The target was a flavodoxin-like domain-containing protein from Eubacteriales, possibly a single domain of it: MKLLVIYKSKTGFTEKYAKWISDELDCPAVSYEDLKTVNISEYDIIIFGSRIHAGRVDGLSKFKKQLEENDNKKLVVFATGATPAAAKDEIENIWKTTFPTEEQLKTPHFYMQAGLSYEKMGVGDCFIMKALAKFLSEKNSKNSVENGCEQAIRNSYDISSKEYIDPLISYIREK

The starting design was a three-helix minibinder of 65 residues: DEDREDFLDDLLQFFYAIFSEFKKDGDDKSAEVMEYLIDAFEQFLDGEITYEEVIDRFLEKLENN

Structure prediction before any mutation:
């Protein structure tokens, strides 16, 4: 069973997860931009990874059209985003938007929390984030997500971890 | 500018996560503040208001709560 990871990454979070998956499964990982350098027909399972954009997995529809000539390939999807993995309702909405039919939703899919690229923050972004951090700090809530968001805003917002690949790895290994 | 749109979408995702937790906890006043920010931010993303207007609306909402 030959595996290929294809990742579409701009901020490095998706690439980081793709490389962790590649290492763990001992399989190649290729950037979507370099797709022409690989023969997709050689692989049995394609693992496609991309960021969430506008509530759905970025570039997945276009990638599926490119796979039409390789009908025998099994597709596995992973998505990266700033939404914490504990926000289960929001993540379920992402999947329903990405896979709007029950048949499409059967595609194996895995969410991996990532973060914000602070290099991309402008002056307005920093101002809103500081105001939000102050608002959150004034709450007497014991909710761990609210406290974690406040702390992350103050220091940096990178909530990625290698452990989030584990459900995908387990899925592949049980094939 | 595509990178900028991607980052702004990440911020929106983050705001929704905070909103969802306040709703789940039954903190309707805090959820209302977050909903106000989200609405303004979405209007900005649609080109209806400026980013300065988002900031002004959010600060005004915070002062009234």

Binder helix 1 ran from the target's polar loops around Lys10 and Arg51, across its hydrophobic Leu116, Met129 and Leu132, to its Asn143 and Glu146. Helices 2 and 3 covered the target's surface from Gly124 to Lys139. All structures and binding outcomes here came from prediction, not measurement.

Each design made one or two swaps in the template, the best design up to that point. Residues below belong to the binder unless assigned to the target.

## Design 1: Leu59 to Met

Leu59, in helix 3, only grazed target Ala131. The predicted binding outlook for Met was neutral, and the template stood. Met reached target Phe127, but contacts lost elsewhere may have offset this.

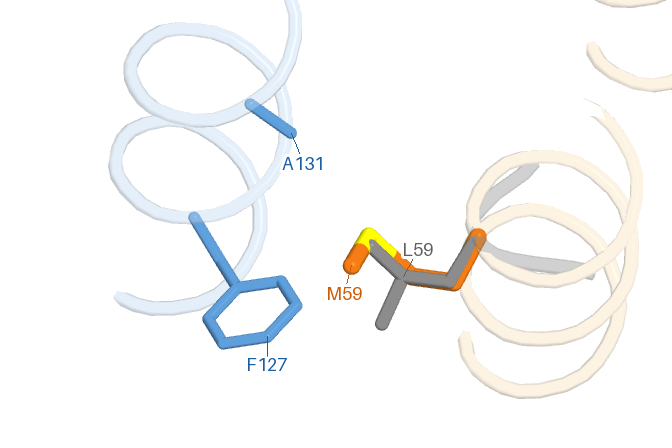
Leu59 (gray) to Met (orange), with target Phe127 and Ala131 in blue. Each close-up shows one of several predicted models, with close polar atoms joined by dashes; the description keeps to bonds found in a majority of the models.

## Design 2: Met34 to Ala

Met34, in helix 2, rested against target Leu132. The swap to Ala was predicted to weaken binding and was dropped. Ala made no lasting target contact, probably being too short to reach this hydrophobic patch.

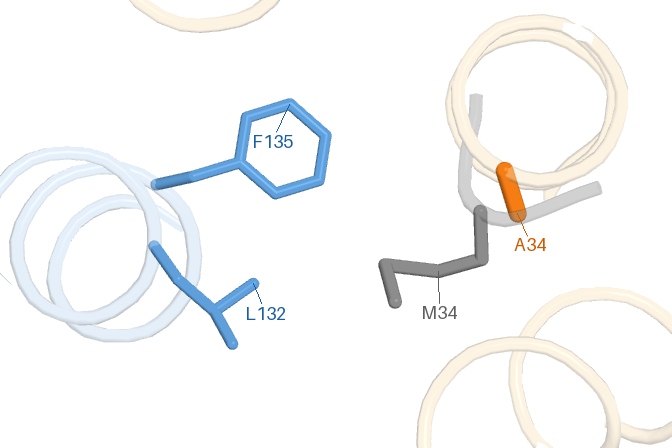
Met34 to Ala, with target Leu132 and Phe135.

## Design 3: Asp10 to Arg, Ile18 to Phe

In helix 1, Asp10 formed a salt bridge with target Arg51, while Ile18 touched target Leu132 and Leu136. Modelled binding was diminished by the pair, which was discarded. Phe18 added target Cys149, but Arg10 lost the bridge. A positive charge near target Arg51 may have been unfavorable, though neither swap was tested alone.

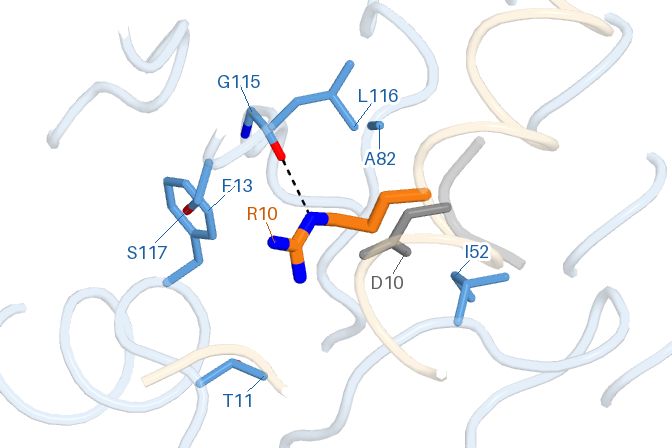
Asp10 to Arg, with target Phe13, Ala82 and Gly115.

## Design 4: Phe7 to Ile, Asp25 to Ala

In helix 1, Phe7 lay against target Leu116, Lys120, Met121 and Asp125. Asp25 hydrogen-bonded to target Asn143, close to target Glu146. The computed outlook was positive, and this became the template. Ile7 touched target Ser117, while Ala25 had no steady partner. Removing repulsion between two acids may have helped, but the swaps' effects could not be separated.

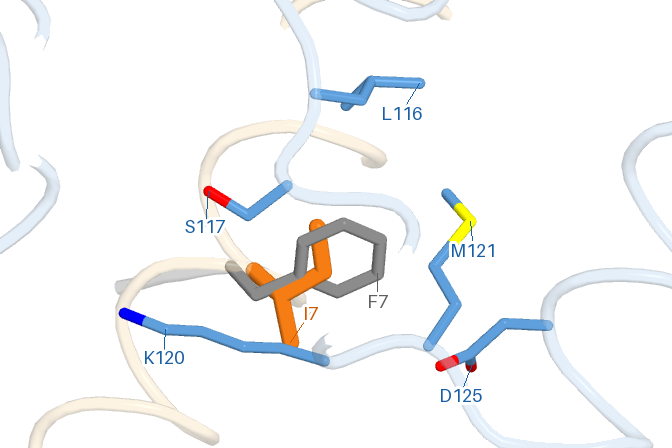
Phe7 to Ile, with target Leu116, Ser117 and Lys120.

## Design 5: Asp10 to Met

Besides pairing with target Arg51, Asp10 touched target Ala82 and Leu116. Met was predicted to weaken binding and was rejected. It kept that packing and added target Phe13, which apparently could not repay the loss of the charged group.

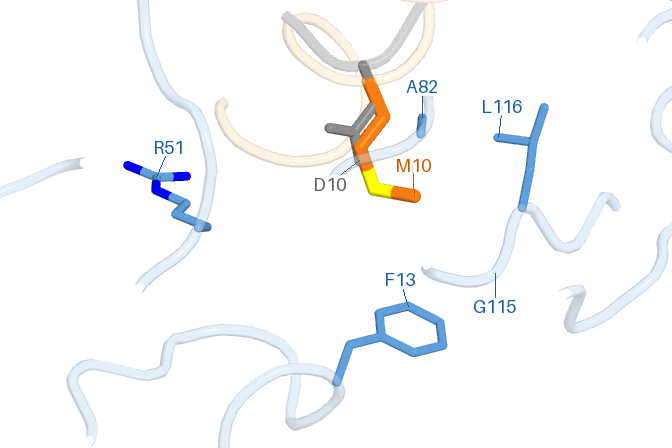
Asp10 to Met, with target Phe13, Arg51 and Leu116.

## Design 6: Glu2 to Phe, Glu21 to Leu

Toward opposite ends of helix 1, Glu2 paired with target Lys10, and Glu21 hydrogen-bonded to target Asn143. Modelled binding was greatly diminished, so neither swap was kept. Phe2 met target Thr11 and Lys120, and Leu21 met target Ala86. Either lost polar interaction might have been responsible.

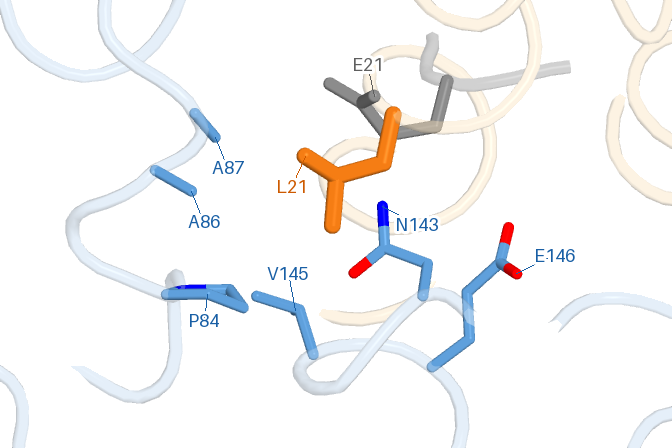
Glu21 to Leu, with target Ala86, Asn143 and Val145.

## Design 7: Leu11 to Val

Leu11, in helix 1, contacted target Asp125 and Met129. The predicted outlook for Val was strongly negative, and Leu stayed. Val touched target Leu116 and Met121 instead, and Tyr51 lost its hydrogen bond to target Asp125. The shorter, beta-branched side chain probably fitted this site poorly.

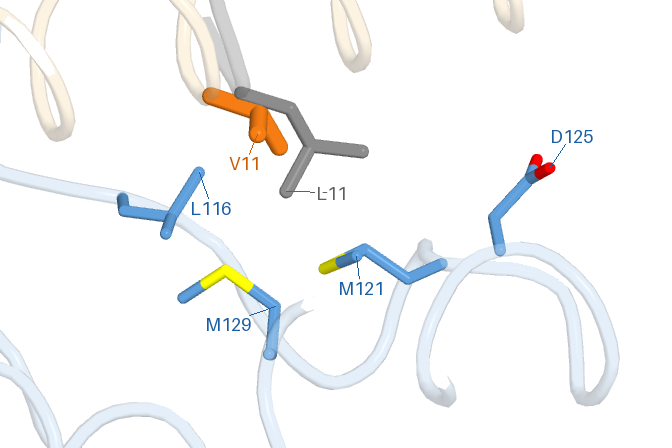
Leu11 to Val, with target Leu116, Met121 and Met129.

## Design 8: Leu59 to Met

In the current template, Leu59 already touched target Phe127. Met was predicted to leave binding about the same and was not adopted. It met the same ring, suggesting that either hydrophobic side chain sufficed.

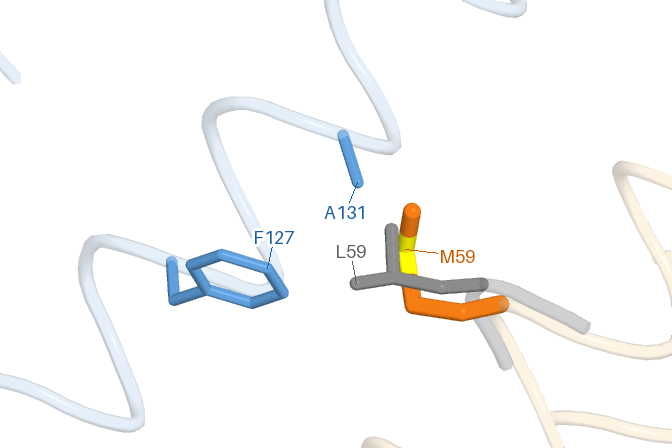
Leu59 to Met, with target Phe127 and Ala131.

## Design 9: Asp27 to Glu

Asp27, in the loop after helix 1, formed a salt bridge with target Lys139. Modelled binding was essentially unaffected by Glu, and Asp remained. The bridge survived, so the loop seemed to accommodate either length of acid.

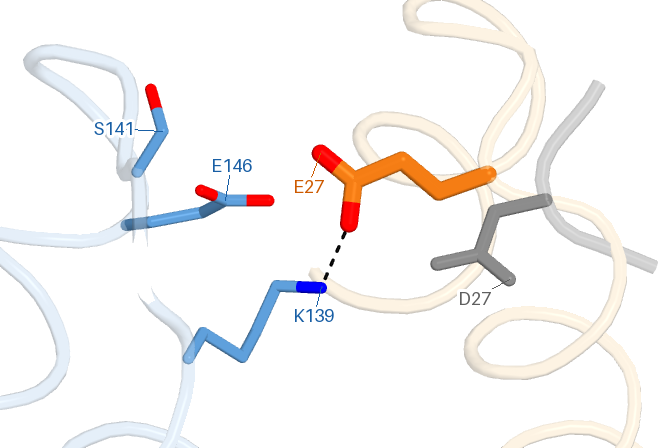
Asp27 to Glu, with target Lys139.

## Design 10: Tyr16 to Arg

Tyr16, in helix 1, just brushed target Glu90. The computed outlook for Arg was positive, and it entered the template. Arg was also only in marginal contact, so the contacts did not explain the gain. Longer-range attraction to the target's acid was one possibility.

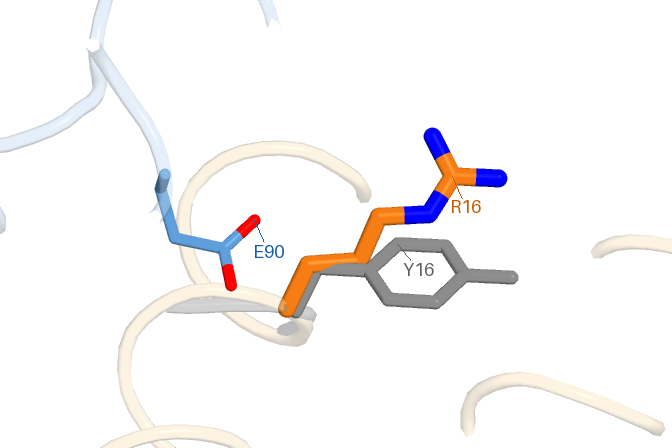
Tyr16 to Arg, with target Glu90.

## Design 11: Arg4 to Lys, Leu11 to Asn

Arg4, in helix 1, paired with target Asp125, while Leu11 touched target Asp125 and Met129. The swaps were predicted to weaken binding greatly and were dropped. Lys4 kept its bridge, Asn11 retained only target Met129, and Asp10 lost its bridge to target Arg51. A polar amide at a largely hydrophobic site was the likelier cause, although it was not isolated.

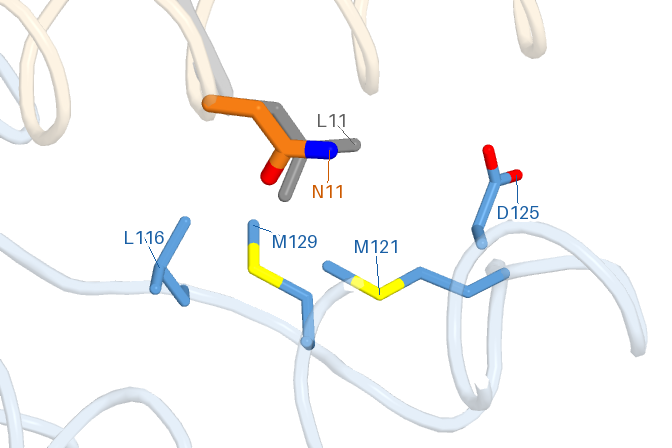
Leu11 to Asn, with target Asp125 and Met129.

## Design 12: Phe14 to Leu

Phe14, midway along helix 1, leaned on target Leu116 and Met129. Modelled binding was enhanced by Leu, which was carried forward. Leu contacted target Met129, Cys149 and Tyr157, and Phe41 gained target Ile128. The smaller side chain may have let the surfaces settle together better.

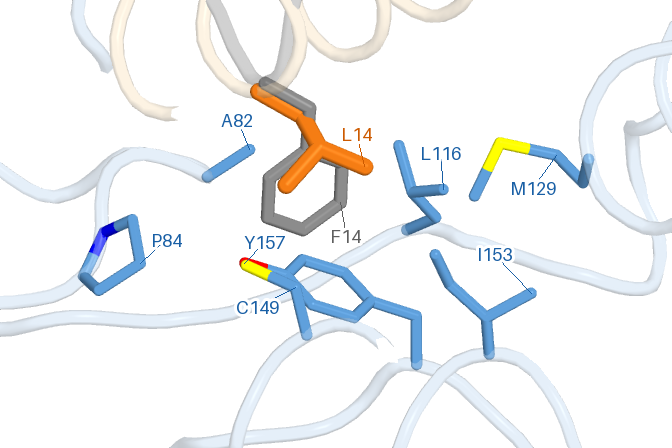
Phe14 to Leu, with target Met129, Cys149 and Tyr157.

## Design 13: Glu21 to Leu

Glu21 hydrogen-bonded to target Asn143 and lay along target Val145 and Glu146. The predicted outlook for Leu alone was strongly negative, and Glu stayed. Leu touched target Ala87 and Val145 but could not hydrogen-bond, and Asp9 and Asp10 lost their bridges to target Arg51. Glu21 probably helped position the whole helix, and its loss could have accounted for design 6.

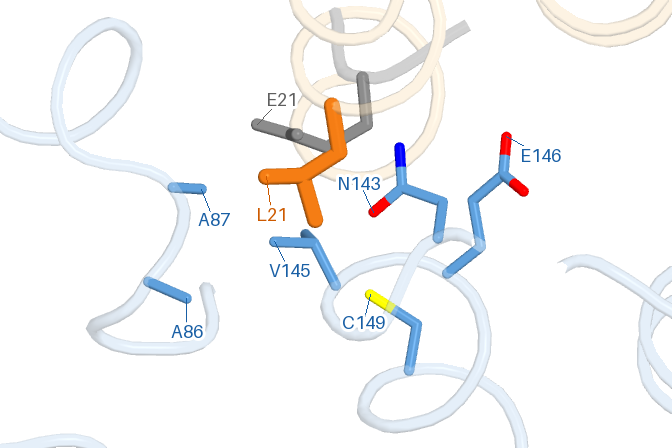
Glu21 to Leu, with target Ala87, Asn143 and Val145.

## Design 14: Ile55 to Leu

Ile55, in helix 3, covered target Gly124, Phe127 and Ile128. Leu was predicted to weaken binding and was rejected. It lost target Phe127, suggesting that branching mattered even at equal size.

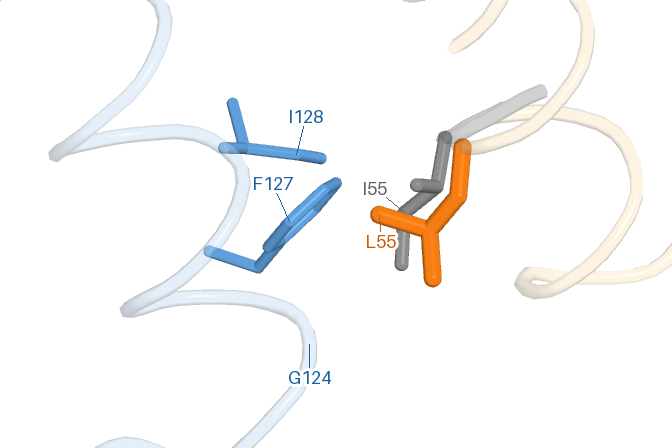
Ile55 to Leu, with target Gly124, Phe127 and Ile128.

## Design 15: Asp10 to Glu, Asp27 to Asn

Asp10 paired with target Arg51, while Asp27 now only skimmed target Lys139. Modelled binding was sharply diminished, and the template stood. Glu10 traded its bridge for hydrogen bonds to target Ser117, Asn27 had no steady partner, and Asp6 lost hydrogen bonds to target Arg51 and His53. Either swap could have disturbed the charge pairing.

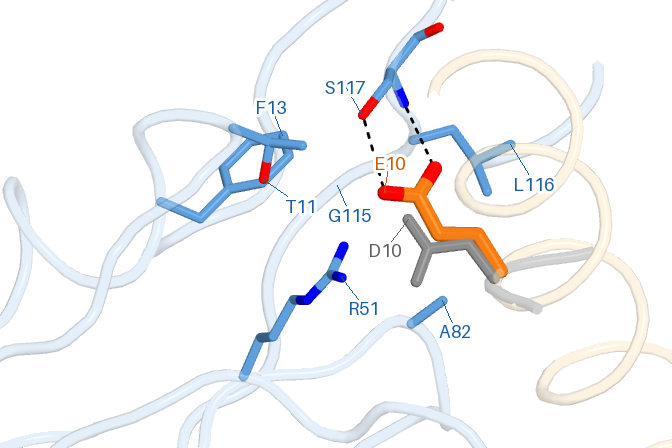
Asp10 to Glu, with target Arg51, Leu116 and Ser117.

## Design 16: Asp10 to Glu

Asp10, the partner of target Arg51, was next changed alone. The computed outlook was neutral, and Asp was retained. Glu again hydrogen-bonded to target Ser117, perhaps compensating for the lost bridge. This implicated Asn27 in the preceding decline, at least alongside Glu10.

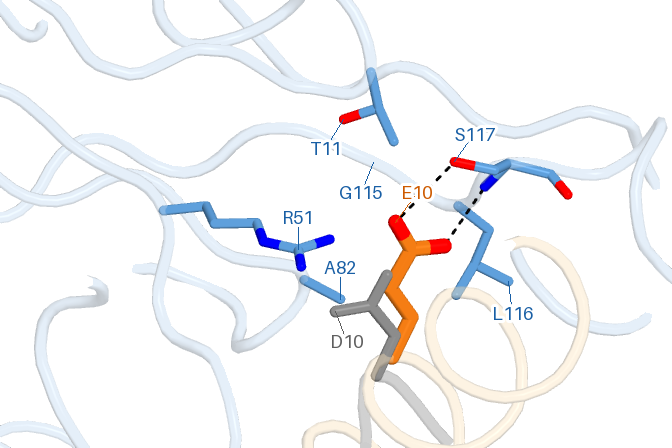
Asp10 to Glu, with target Arg51 and Ser117.

## Design 17: Leu12 to Ile

Leu12, in helix 1, had no consistent target contact. Ile was predicted to weaken binding and was dropped. It made no steady contact either, so the effect was presumably indirect, perhaps through Ile's lower preference for helices.

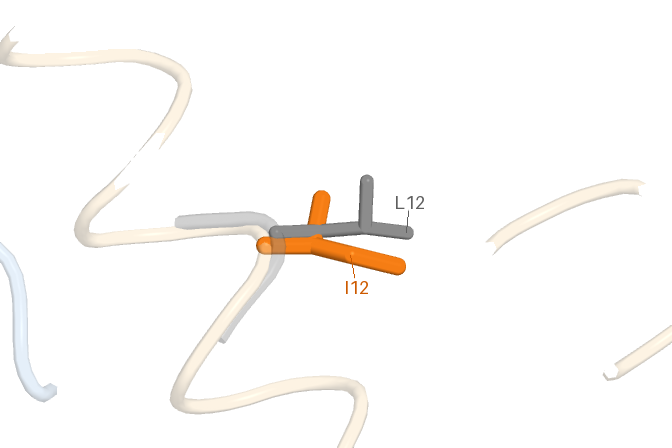
Leu12 to Ile, with no target residue near enough to draw.

## Design 18: Glu2 to Leu

Glu2 formed a salt bridge with target Lys10. Modelled binding was little affected by Leu, and Glu stayed. Leu lay against target Lys10, Thr11 and Lys120, so packing apparently substituted for the bridge.

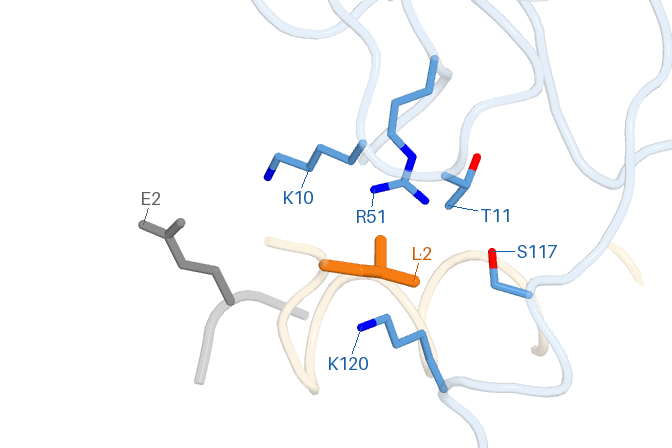
Glu2 to Leu, with the old binder overlaid on the new pose beside target Lys10, Thr11 and Lys120.

## What the predictions favored

The best overall was design 12: DEDREDILDDLLQLFRAIFSEFKKAGDDKSAEVMEYLIDAFEQFLDGEITYEEVIDRFLEKLENN

It carried Phe7 to Ile, Phe14 to Leu, Tyr16 to Arg and Asp25 to Ala. Its predicted binding was far better than the starting design's, and its interface was modelled with confidence.

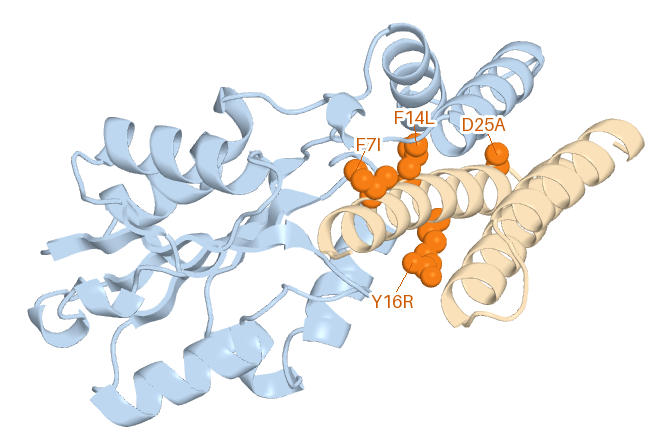
The final complex, with the target pale blue, the binder pale orange and the changed side chains as orange spheres.

The predictions favored a closely fitted hydrophobic center: Leu11 and Leu14 on target Met129, Met34 on target Leu132, and Ile55 on target Phe127. Around it they favored an acid at position 10 near target Arg51, Glu21 at target Asn143, Arg16 near target Glu90, and probably an acid at position 27 near target Lys139. Ile7 and Ala25 were supported only as a pair, while position 2 tolerated Leu and position 59 tolerated Met.

The swaps to avoid, by these predictions, were those that removed the acid at position 10 or 21, shortened Leu11 or Met34, or shifted the branching of Leu12 or Ile55.